Reading the interface between a minibinder and an HNH domain protein

A methionine sits on a loop between a strand and a helix of our target, a bacterial HNH nuclease domain-containing protein. The starting design, a helical minibinder of 75 residues, lies across it. All structures and binding effects here are predictions from computer-built interfaces, not measurements.

Target: MKLEDLLHFETDDSCAICGNRGINILTIHHIDGDHNNNVYDNTILLCHNCHHKYHQNRGLSLDDIKKRKENLIRKTLTQYGINAMKIACRNDFGVVAMPFLLFHLLDYGYMSKEENQMGYGEQNDATARFAITCSGKELIEKWF

Starting binder: SYFREFLRLQAQIIDDSYTDEEAEQFADLAMRVLAEDAERREQMRSPLGALRVILELLAEFREQLPPERRAALPR

The two are predicted to dock like this:
Amino acid sequence: MKLEDLLHFETDDSCAICGNRGINILTIHHIDGDHNNNVYDNTILLCHNCHHKYHQNRGLSLDDIKKRKENLIRKTLTQYGINAMKIACRNDFGVVAMPFLLFHLLDYGYMSKEENQMGYGEQNDATARFAITCSGKELIEKWF
Amino acid sequence: SYFREFLRLQAQIIDDSYTDEEAEQFADLAMRVLAEDAERREQMRSPLGALRVILELLAEFREQLPPERRAALPR
């Protein structure tokens, strides 16, 4: 999954701050200022005008951007996904869940599905075990 | 068992307002109900059926909580 695809998905192809689709150029802004740090939670789509406002200190602060990104992360990962990640941080076994509720976390690289999925009962394969990744632990520590 | 642990986890994954004790109580209730209900056990064999059964069992569990706890949980 490419970073651009994740960022465009989370904002429905719009500026994360103003929501404007009429601006012809959306740029990937690096929240920590390090353009080599190309991870999902350090990047956000901004239109040219909002990007300019930020760099000119004209009504858009770093805290505004961080607050908006946190809200986007909550929406994108879902509360179920975040709760599963939090529990998996406390438990080396991970969590057991229905896969369709957590598959999006695999796309972001925050959880992994165990290869030898254990069913509950010999004829029940509706669940799988998911473990948190190093990136997932870092996300929870930084944001939640 | 893994199945009881799965049930216990679902309470707090679905709503982190449930306490550890309430999650244990939910797992106990769910295990008792599923032991006697072959139709719900069959539904548990698919992902969507499992989700539906778990949500129904959580609703039944919520009705057994003291009124002040029910008022504190999301609608």

That methionine is M98. Below, residues numbered above 75 are the target's, and the rest are the binder's. Each variant is made from, and compared with, the best design so far.

Variant 1. In the binder's first helix, I13 rests against target Y80, A84 and V95, and its backbone hydrogen-bonds to N83. D16, in the next loop, touches N83, and I54, in the fourth helix, touches M98. Should I13F/D16L/I54R bind worse? Prediction: yes, far worse. No reliable bound structure emerges. A bulky ring at 13 or a charge beside M98 may fit poorly, but the substitutions cannot be separated.

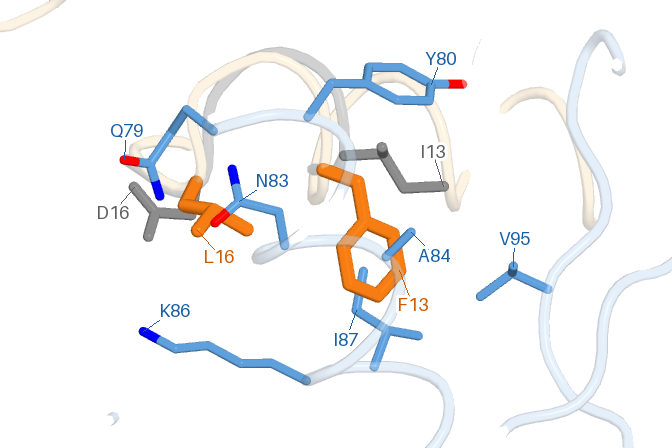
I13F and D16L, laid onto the earlier pose near target Y80, N83, A84 and V95, with old side chains gray, new ones orange and target residues blue. In every panel, a dashed line is a polar contact in that particular model; the discussion ignores those that don't recur across predictions.

Variant 2. Binder Q10, in the first helix, hydrogen-bonds to target Y80 and the backbone of V96. P47, in the fourth, lies against F100 and A126. Does Q10L/P47L make a weaker binder? Prediction: yes, much weaker. The model cannot place it with confidence. A leucine side chain cannot make glutamine's hydrogen bonds, a plausible cause, though the proline is gone too.

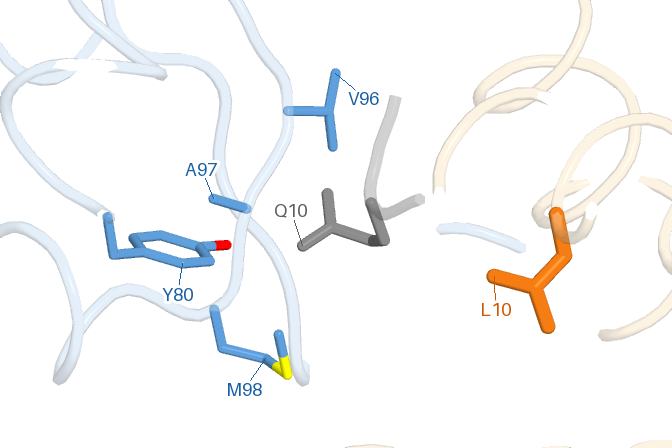
Q10L, laid onto the earlier pose beside target Y80 and V96.

Variant 3. Binder E5, in the first helix, grazes target N91, while I13 sits among Y80, A84 and V95 and D16 meets N83. Does E5N/I13E/D16T hold the target more firmly? Prediction: no, far less firmly. There is no dependable pose. Burying a carboxylate in the largely nonpolar space around position 13 would be costly, which may explain it.

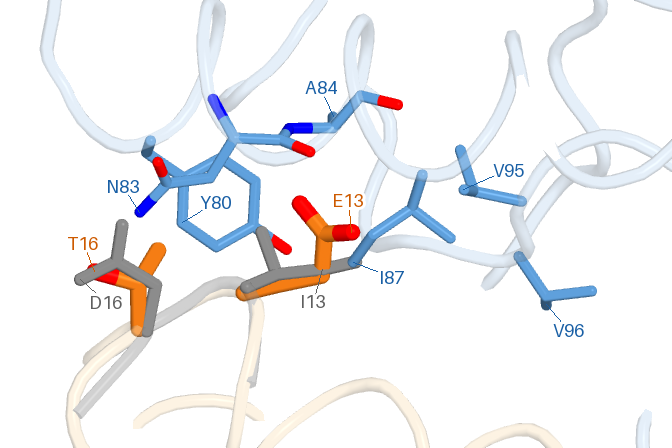
I13E and D16T, laid onto the earlier pose near target Y80, N83, A84 and V95.

Variant 4. Binder F6, in the first helix, covers target V96, A97, M98 and T127, and I13 lies against Y80, A84 and V95. Would F6I/I13L lose grip? Prediction: no, its grip stays about the same. I6 touches only V96 and Y120, and binder Y2 leaves F93, but L13 keeps the old contacts and adds I87 and A97. Gains may offset losses, with both positions still hydrophobic. We keep the starting design.

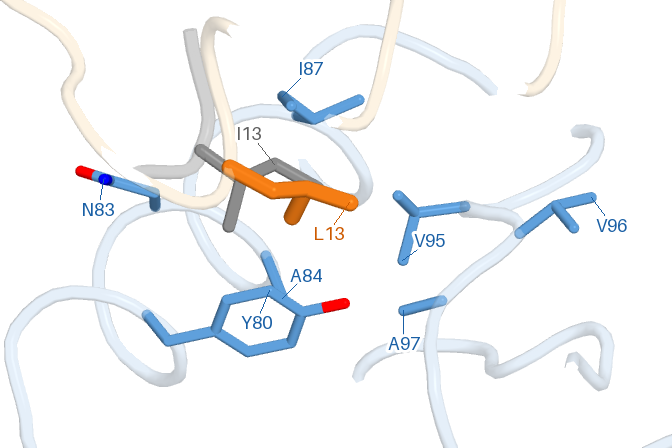
I13L among target Y80, A84, I87, V95 and A97.

Variant 5. Binder Y2, at the start of the first helix, leans on target F93, and Q10 bonds to Y80 and V96. Should Y2V/Q10K bind worse? Prediction: yes, by a wide margin. Its placement is uncertain. Lysine can donate hydrogen bonds but cannot accept them as glutamine does, so it may be a poor substitute here. Losing the ring at 2 could also contribute.

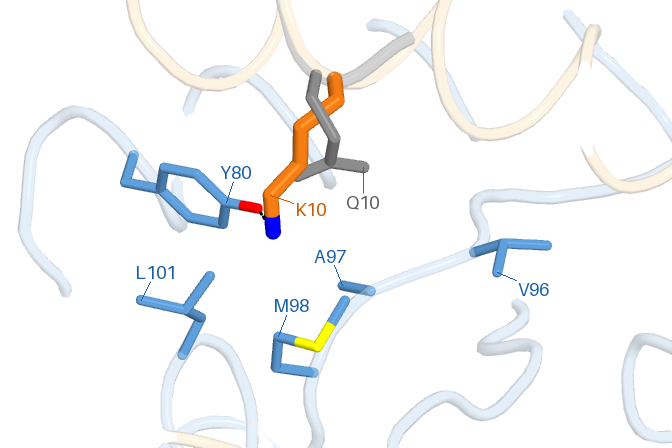
Q10K near target Y80, V96 and M98.

Variant 6. Binder S46, in the loop before the fourth helix, brushes target A126, and L48 rests on F100. Does S46P/L48F weaken binding? Prediction: yes, greatly. No convincing complex forms. A second proline beside P47 may distort the start of the helix, or the larger ring may crowd F100.

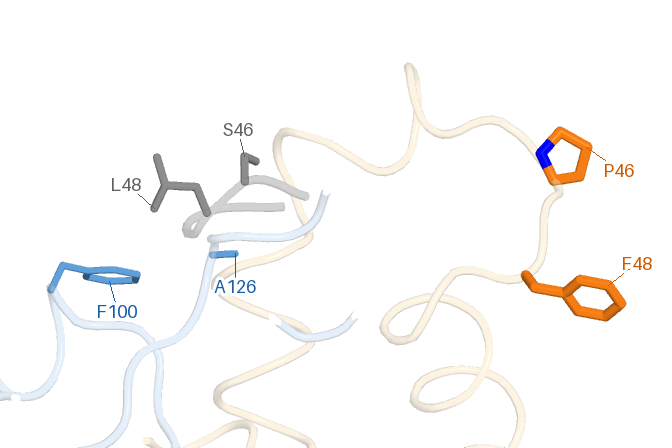
S46P and L48F, laid onto the earlier pose by target F100 and A126.

Variant 7. Binder Y2 touches target F93, and the small A50, in the fourth helix, touches M98. Does Y2R/A50M hold the target more firmly? Prediction: yes, far more firmly. R2 hydrogen-bonds to Q117, while M50 keeps M98 and reaches A126 and T127. Flexible methionine probably fills space that alanine leaves empty, although either substitution could supply the gain. This becomes the best design so far, and both carry forward.

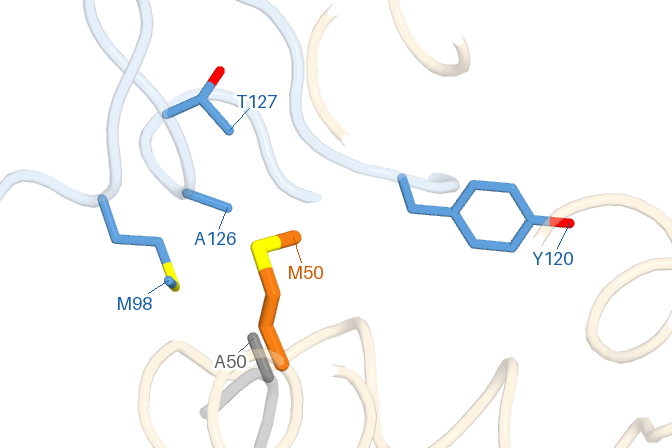
A50M beside target M98, A126 and T127.

Variant 8. Binder Q12, in the first helix, grazes target N83 and I87, and S46 has no lasting contact. L51, in the fourth helix, nestles against M98 and F100. Would Q12K/S46K/L51K lose grip? Prediction: yes, its grip loosens sharply. The model finds no trustworthy pose. L51K is the likeliest cause, since it puts a charge against a greasy patch.

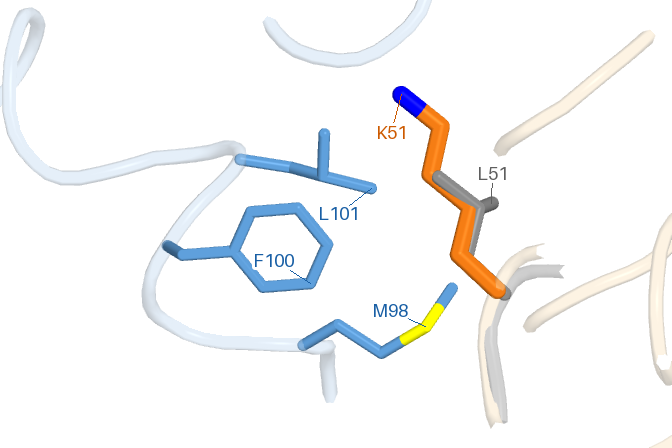
L51K, laid onto the earlier pose against target M98, F100 and L101.

Variant 9. Binder F6 covers target V96, A97, M98 and T127, and M50 shares M98 and T127 while also touching A126. Should F6L/M50Y bind worse? Prediction: yes, far worse. The binder has no well-defined placement. Since variant 4 accommodates an aliphatic residue at 6, suspicion leans toward the rigid tyrosine, which may not fit where methionine bends.

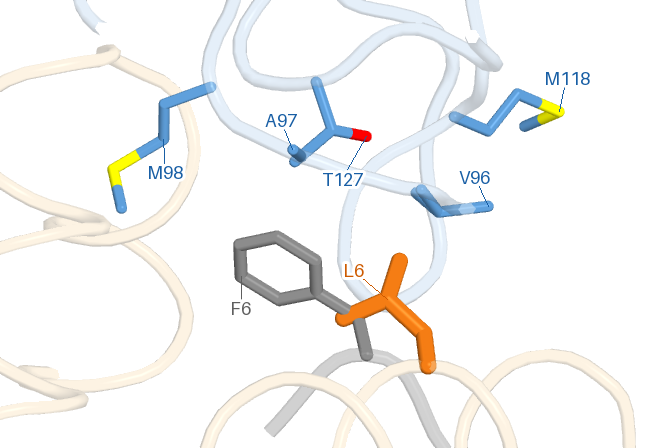
F6L near target V96, A97, M98 and T127.

Variant 10. Binder M44, in the third helix, only skims target Y120, whereas L51 sits on M98 and F100. Does M44W/L51D make a weaker binder? Prediction: yes, much weaker. No reliable arrangement appears. Aspartate, like lysine, probably suits this nonpolar patch badly, though the bulky tryptophan may add trouble.

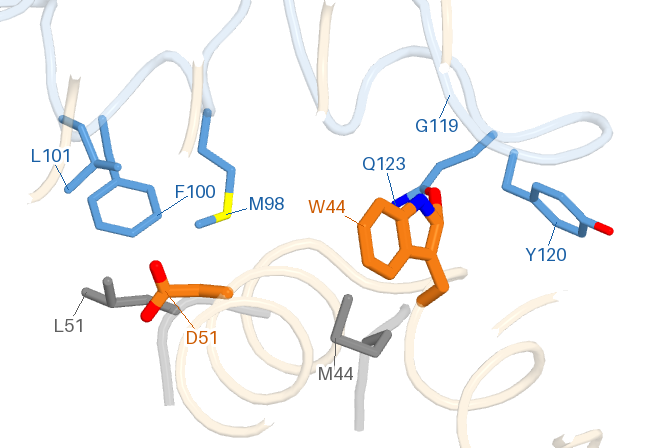
L51D and M44W, laid out with target M98, F100, L101 and Y120.

Variant 11. Binder S17 follows the first helix in a loop, and P74 lies in the tail. Neither touches the target steadily. Does S17A/P74R hold it more firmly? Prediction: yes, more firmly. The new residues make no steady contact either, so contacts do not explain the gain. Both carry forward in the new best design so far.

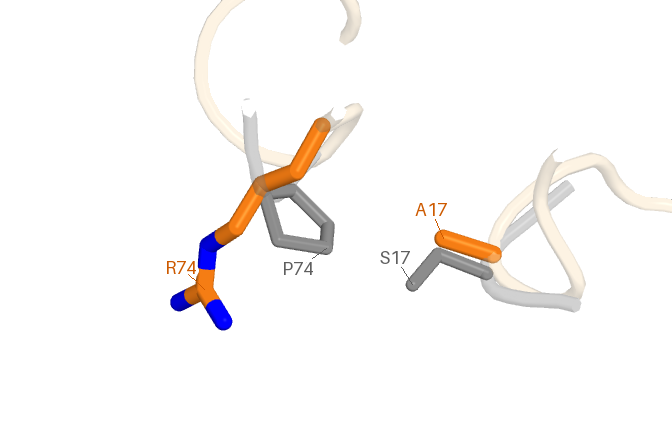
S17A and P74R, with no target residue close enough to draw.

Variant 12. Binder D16 touches target N83 and now also forms a salt bridge with K86. A35, in the second helix, grazes Y120. Would D16N/A35F lose grip? Prediction: yes, its grip loosens. Neutral N16 keeps N83 but loses the salt bridge, and F35 finds no steady partner. The missing charge is a reasonable explanation, though added bulk at 35 may matter too.

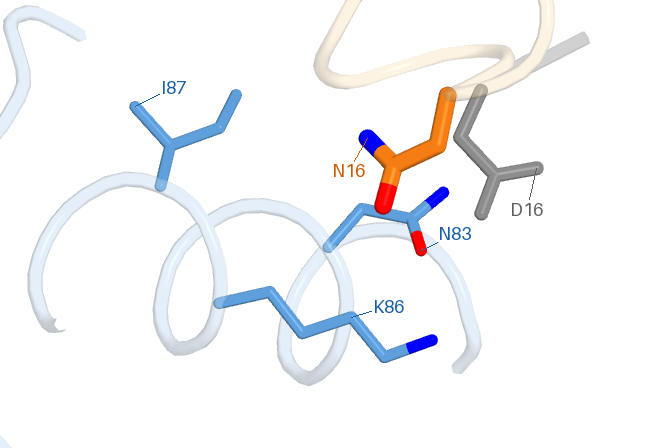
D16N near target N83, K86 and I87.

Variant 13. Binder F6 lies over target V96, A97, M98 and T127, Q10 bonds to Y80 and V96, and A35 brushes Y120. Should F6I/Q10E/A35G bind worse? Prediction: yes, far worse. The pose becomes unreliable. Glutamate has glutamine's shape but lacks its hydrogen-bond donor, which may be needed here. Glycine could also destabilize the second helix, and isoleucine offers less surface than phenylalanine.

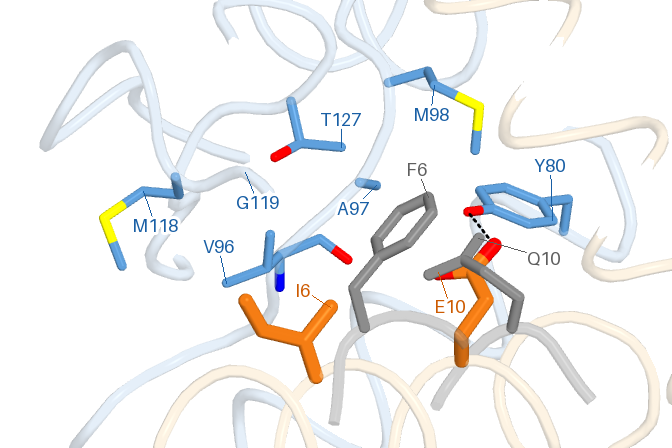
F6I and Q10E near target Y80, V96, M98 and T127.

Variant 14. Binder R2 hydrogen-bonds to target Q117, and A35 lightly touches Y120. Does R2L/A35I weaken binding? Prediction: yes, it is weaker. L2 merely skims G119 and Y120, and I35 has no steady contact. Binder R74 newly meets Q79. Losing the hydrogen bond may be the cost, but this variant, like variant 12, also enlarges position 35.

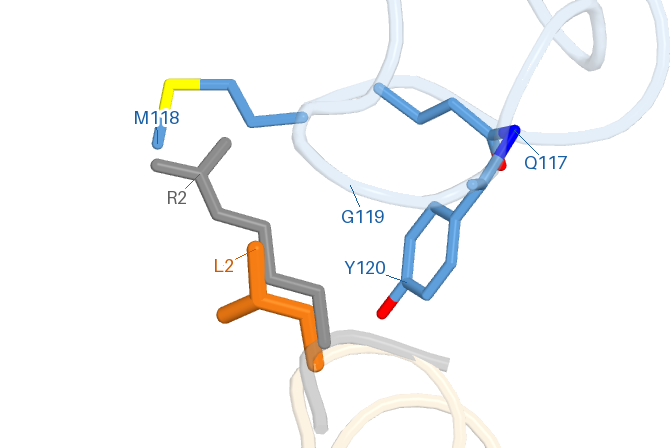
R2L near target Q117, G119 and Y120.

Variant 15. Binder D16 touches target N83 and pairs with K86, while P47 and L48 both rest on F100. Does D16E/P47L/L48M hold the target more firmly? Prediction: no, less firmly. E16 keeps the salt bridge, L47 and M48 stay on F100, and L47 adds A126. Elsewhere, binder L9 gains V95, but M50 loses T127 and I54 loses M98, suggesting that the fourth helix sits less well. That a pose survives with L47 also points toward Q10L as the main problem in variant 2.

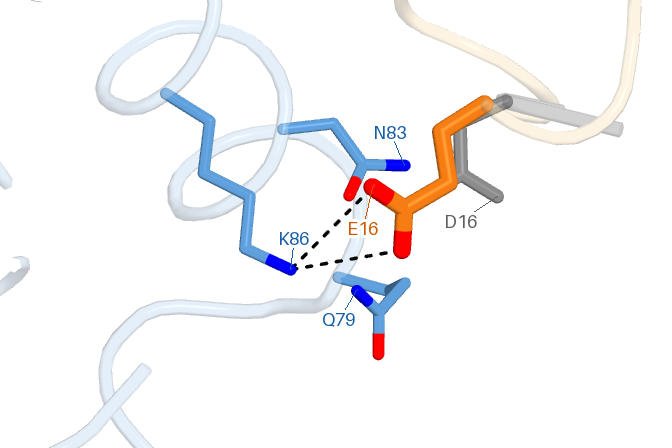
D16E beside target Q79, N83 and K86.

Variant 16. Binder Q10 bonds to target Y80 and V96, D16 pairs with K86, and L51 touches M98, F100 and L101. Would Q10R/D16E/L51K lose grip? Prediction: yes, its grip loosens greatly. The model settles on no credible complex. E16 keeps its contacts in variant 15, so the long, charged residues at 10 and 51 are the likelier causes.

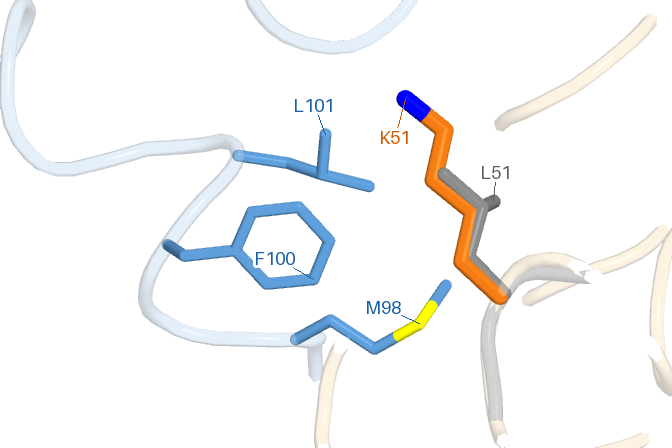
L51K, laid onto the earlier pose near target M98, F100 and L101.

Variant 17. Binder R2 bonds to target Q117. L9, in the first helix, only grazes I87 and V96, and M31, in the second, has no steady contact. Should R2Y/L9D/M31L bind worse? Prediction: no, it should bind better. The restored Y2 now lies against V96 and T127, hydrogen-bonding to T127 and the backbone of A128. D9 touches V95 and bonds to the backbone of V96, while L31 stays clear. Binder E5 gains V96 and a salt bridge with R129, although L51 loses F100 and I54 loses M98. The added polar contacts probably outweigh the lost packing, but no substitution is tested alone. All three carry forward in the new best design so far.

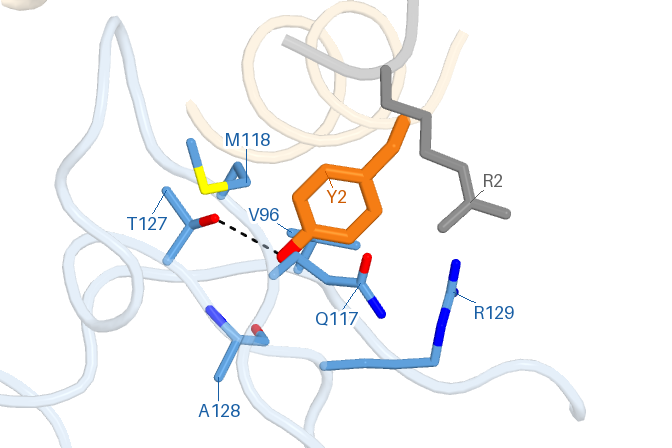
R2Y near target V96, T127, A128 and R129.

Variant 18. Binder F6 covers target V96, A97, M98 and T127, P47 rests on F100, and R41, in the third helix, has no steady partner. Does F6Y/R41S/P47K make a weaker binder? Prediction: yes, much weaker. Y6 keeps the ring's contacts and S41 grazes Y120. K47 trades F100 for M98, A126 and a salt bridge with D125, and the backbone of binder R45 bonds to Q123. However, L48 loses F100, M50 loses T127 and E5 stops resting on V96. The new polar links apparently cannot replace that packing, and a buried hydroxyl at 6 may cost something too.

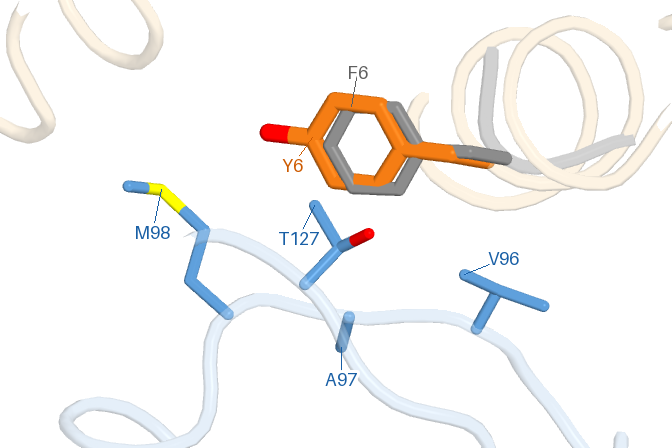
F6Y against target V96, A97, M98 and T127.

Variant 19. Binder F6 covers the same patch around target M98. I13 contacts Y80, N83, A84, I87 and V95, and D15, in the following loop, brushes N83. Does F6E/I13V/D15N hold the target more firmly? Prediction: no, far less firmly. E6 touches V96 and Y120 and bonds to T127, but leaves A97 and M98. The shorter V13 loses V95, and N15 still only brushes N83. D9 gains packing on V96, while Y2 loses T127 and A128. A charge in the ring's place probably both strips hydrophobic cover and unsettles Y2.

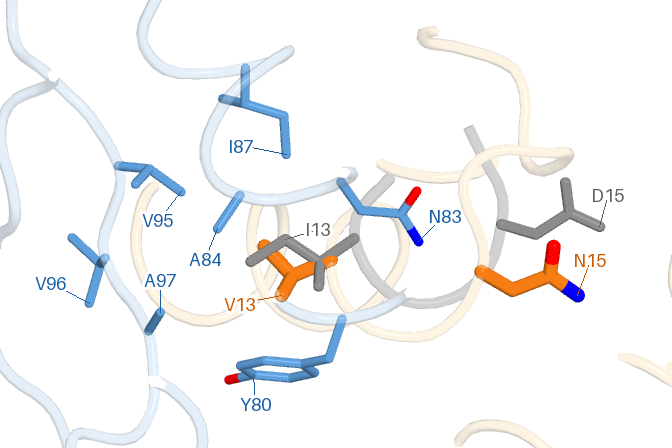
I13V and D15N near target Y80, N83, A84, I87 and V95.

The best design overall is variant 17, with a confidently modelled interface and far better predicted binding than the start. It carries L9->D/S17->A/M31->L/A50->M/P74->R, with position 2 back to tyrosine.

Final binder: SYFREFLRDQAQIIDDAYTDEEAEQFADLALRVLAEDAERREQMRSPLGMLRVILELLAEFREQLPPERRAALRR

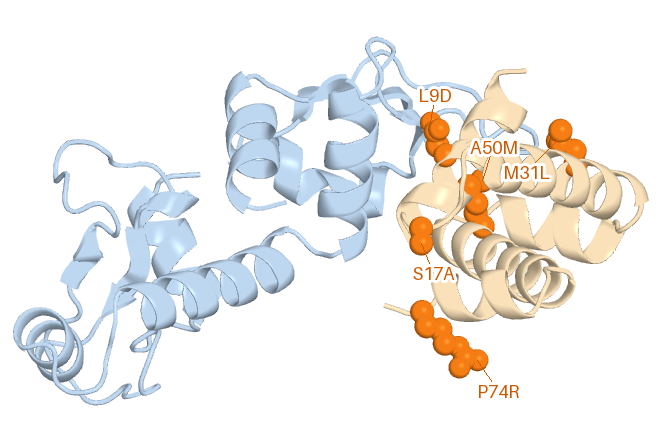
The final complex, with the target pale blue, the binder pale orange and side chains that differ from the start as orange spheres.

What does this target want? Because substitutions come in groups, the answers are inferences. The predictions favor hydrophobic cover around target M98, F100 and L101: phenylalanine at binder position 6, flexible methionine at 50, leucines at 48 and 51, and proline at 47. They also favor isoleucine or perhaps leucine at 13, against target Y80, A84, I87 and V95, with I14 alongside on Y80.

Around that packing, they favor well-matched polar groups. Binder Q10 bonds to target Y80 and the V96 backbone, and every variant replacing it loses a reliable pose. D9 also bonds to that backbone, Y2 reaches T127 and A128, and the acidic E5 and D16 pair with R129 and K86.

The predictions argue against charges at 6, 13, 47 or 51, larger rings at 13, 48 or 50, replacing Q10 or A35, and buying a new salt bridge at the expense of hydrophobic packing.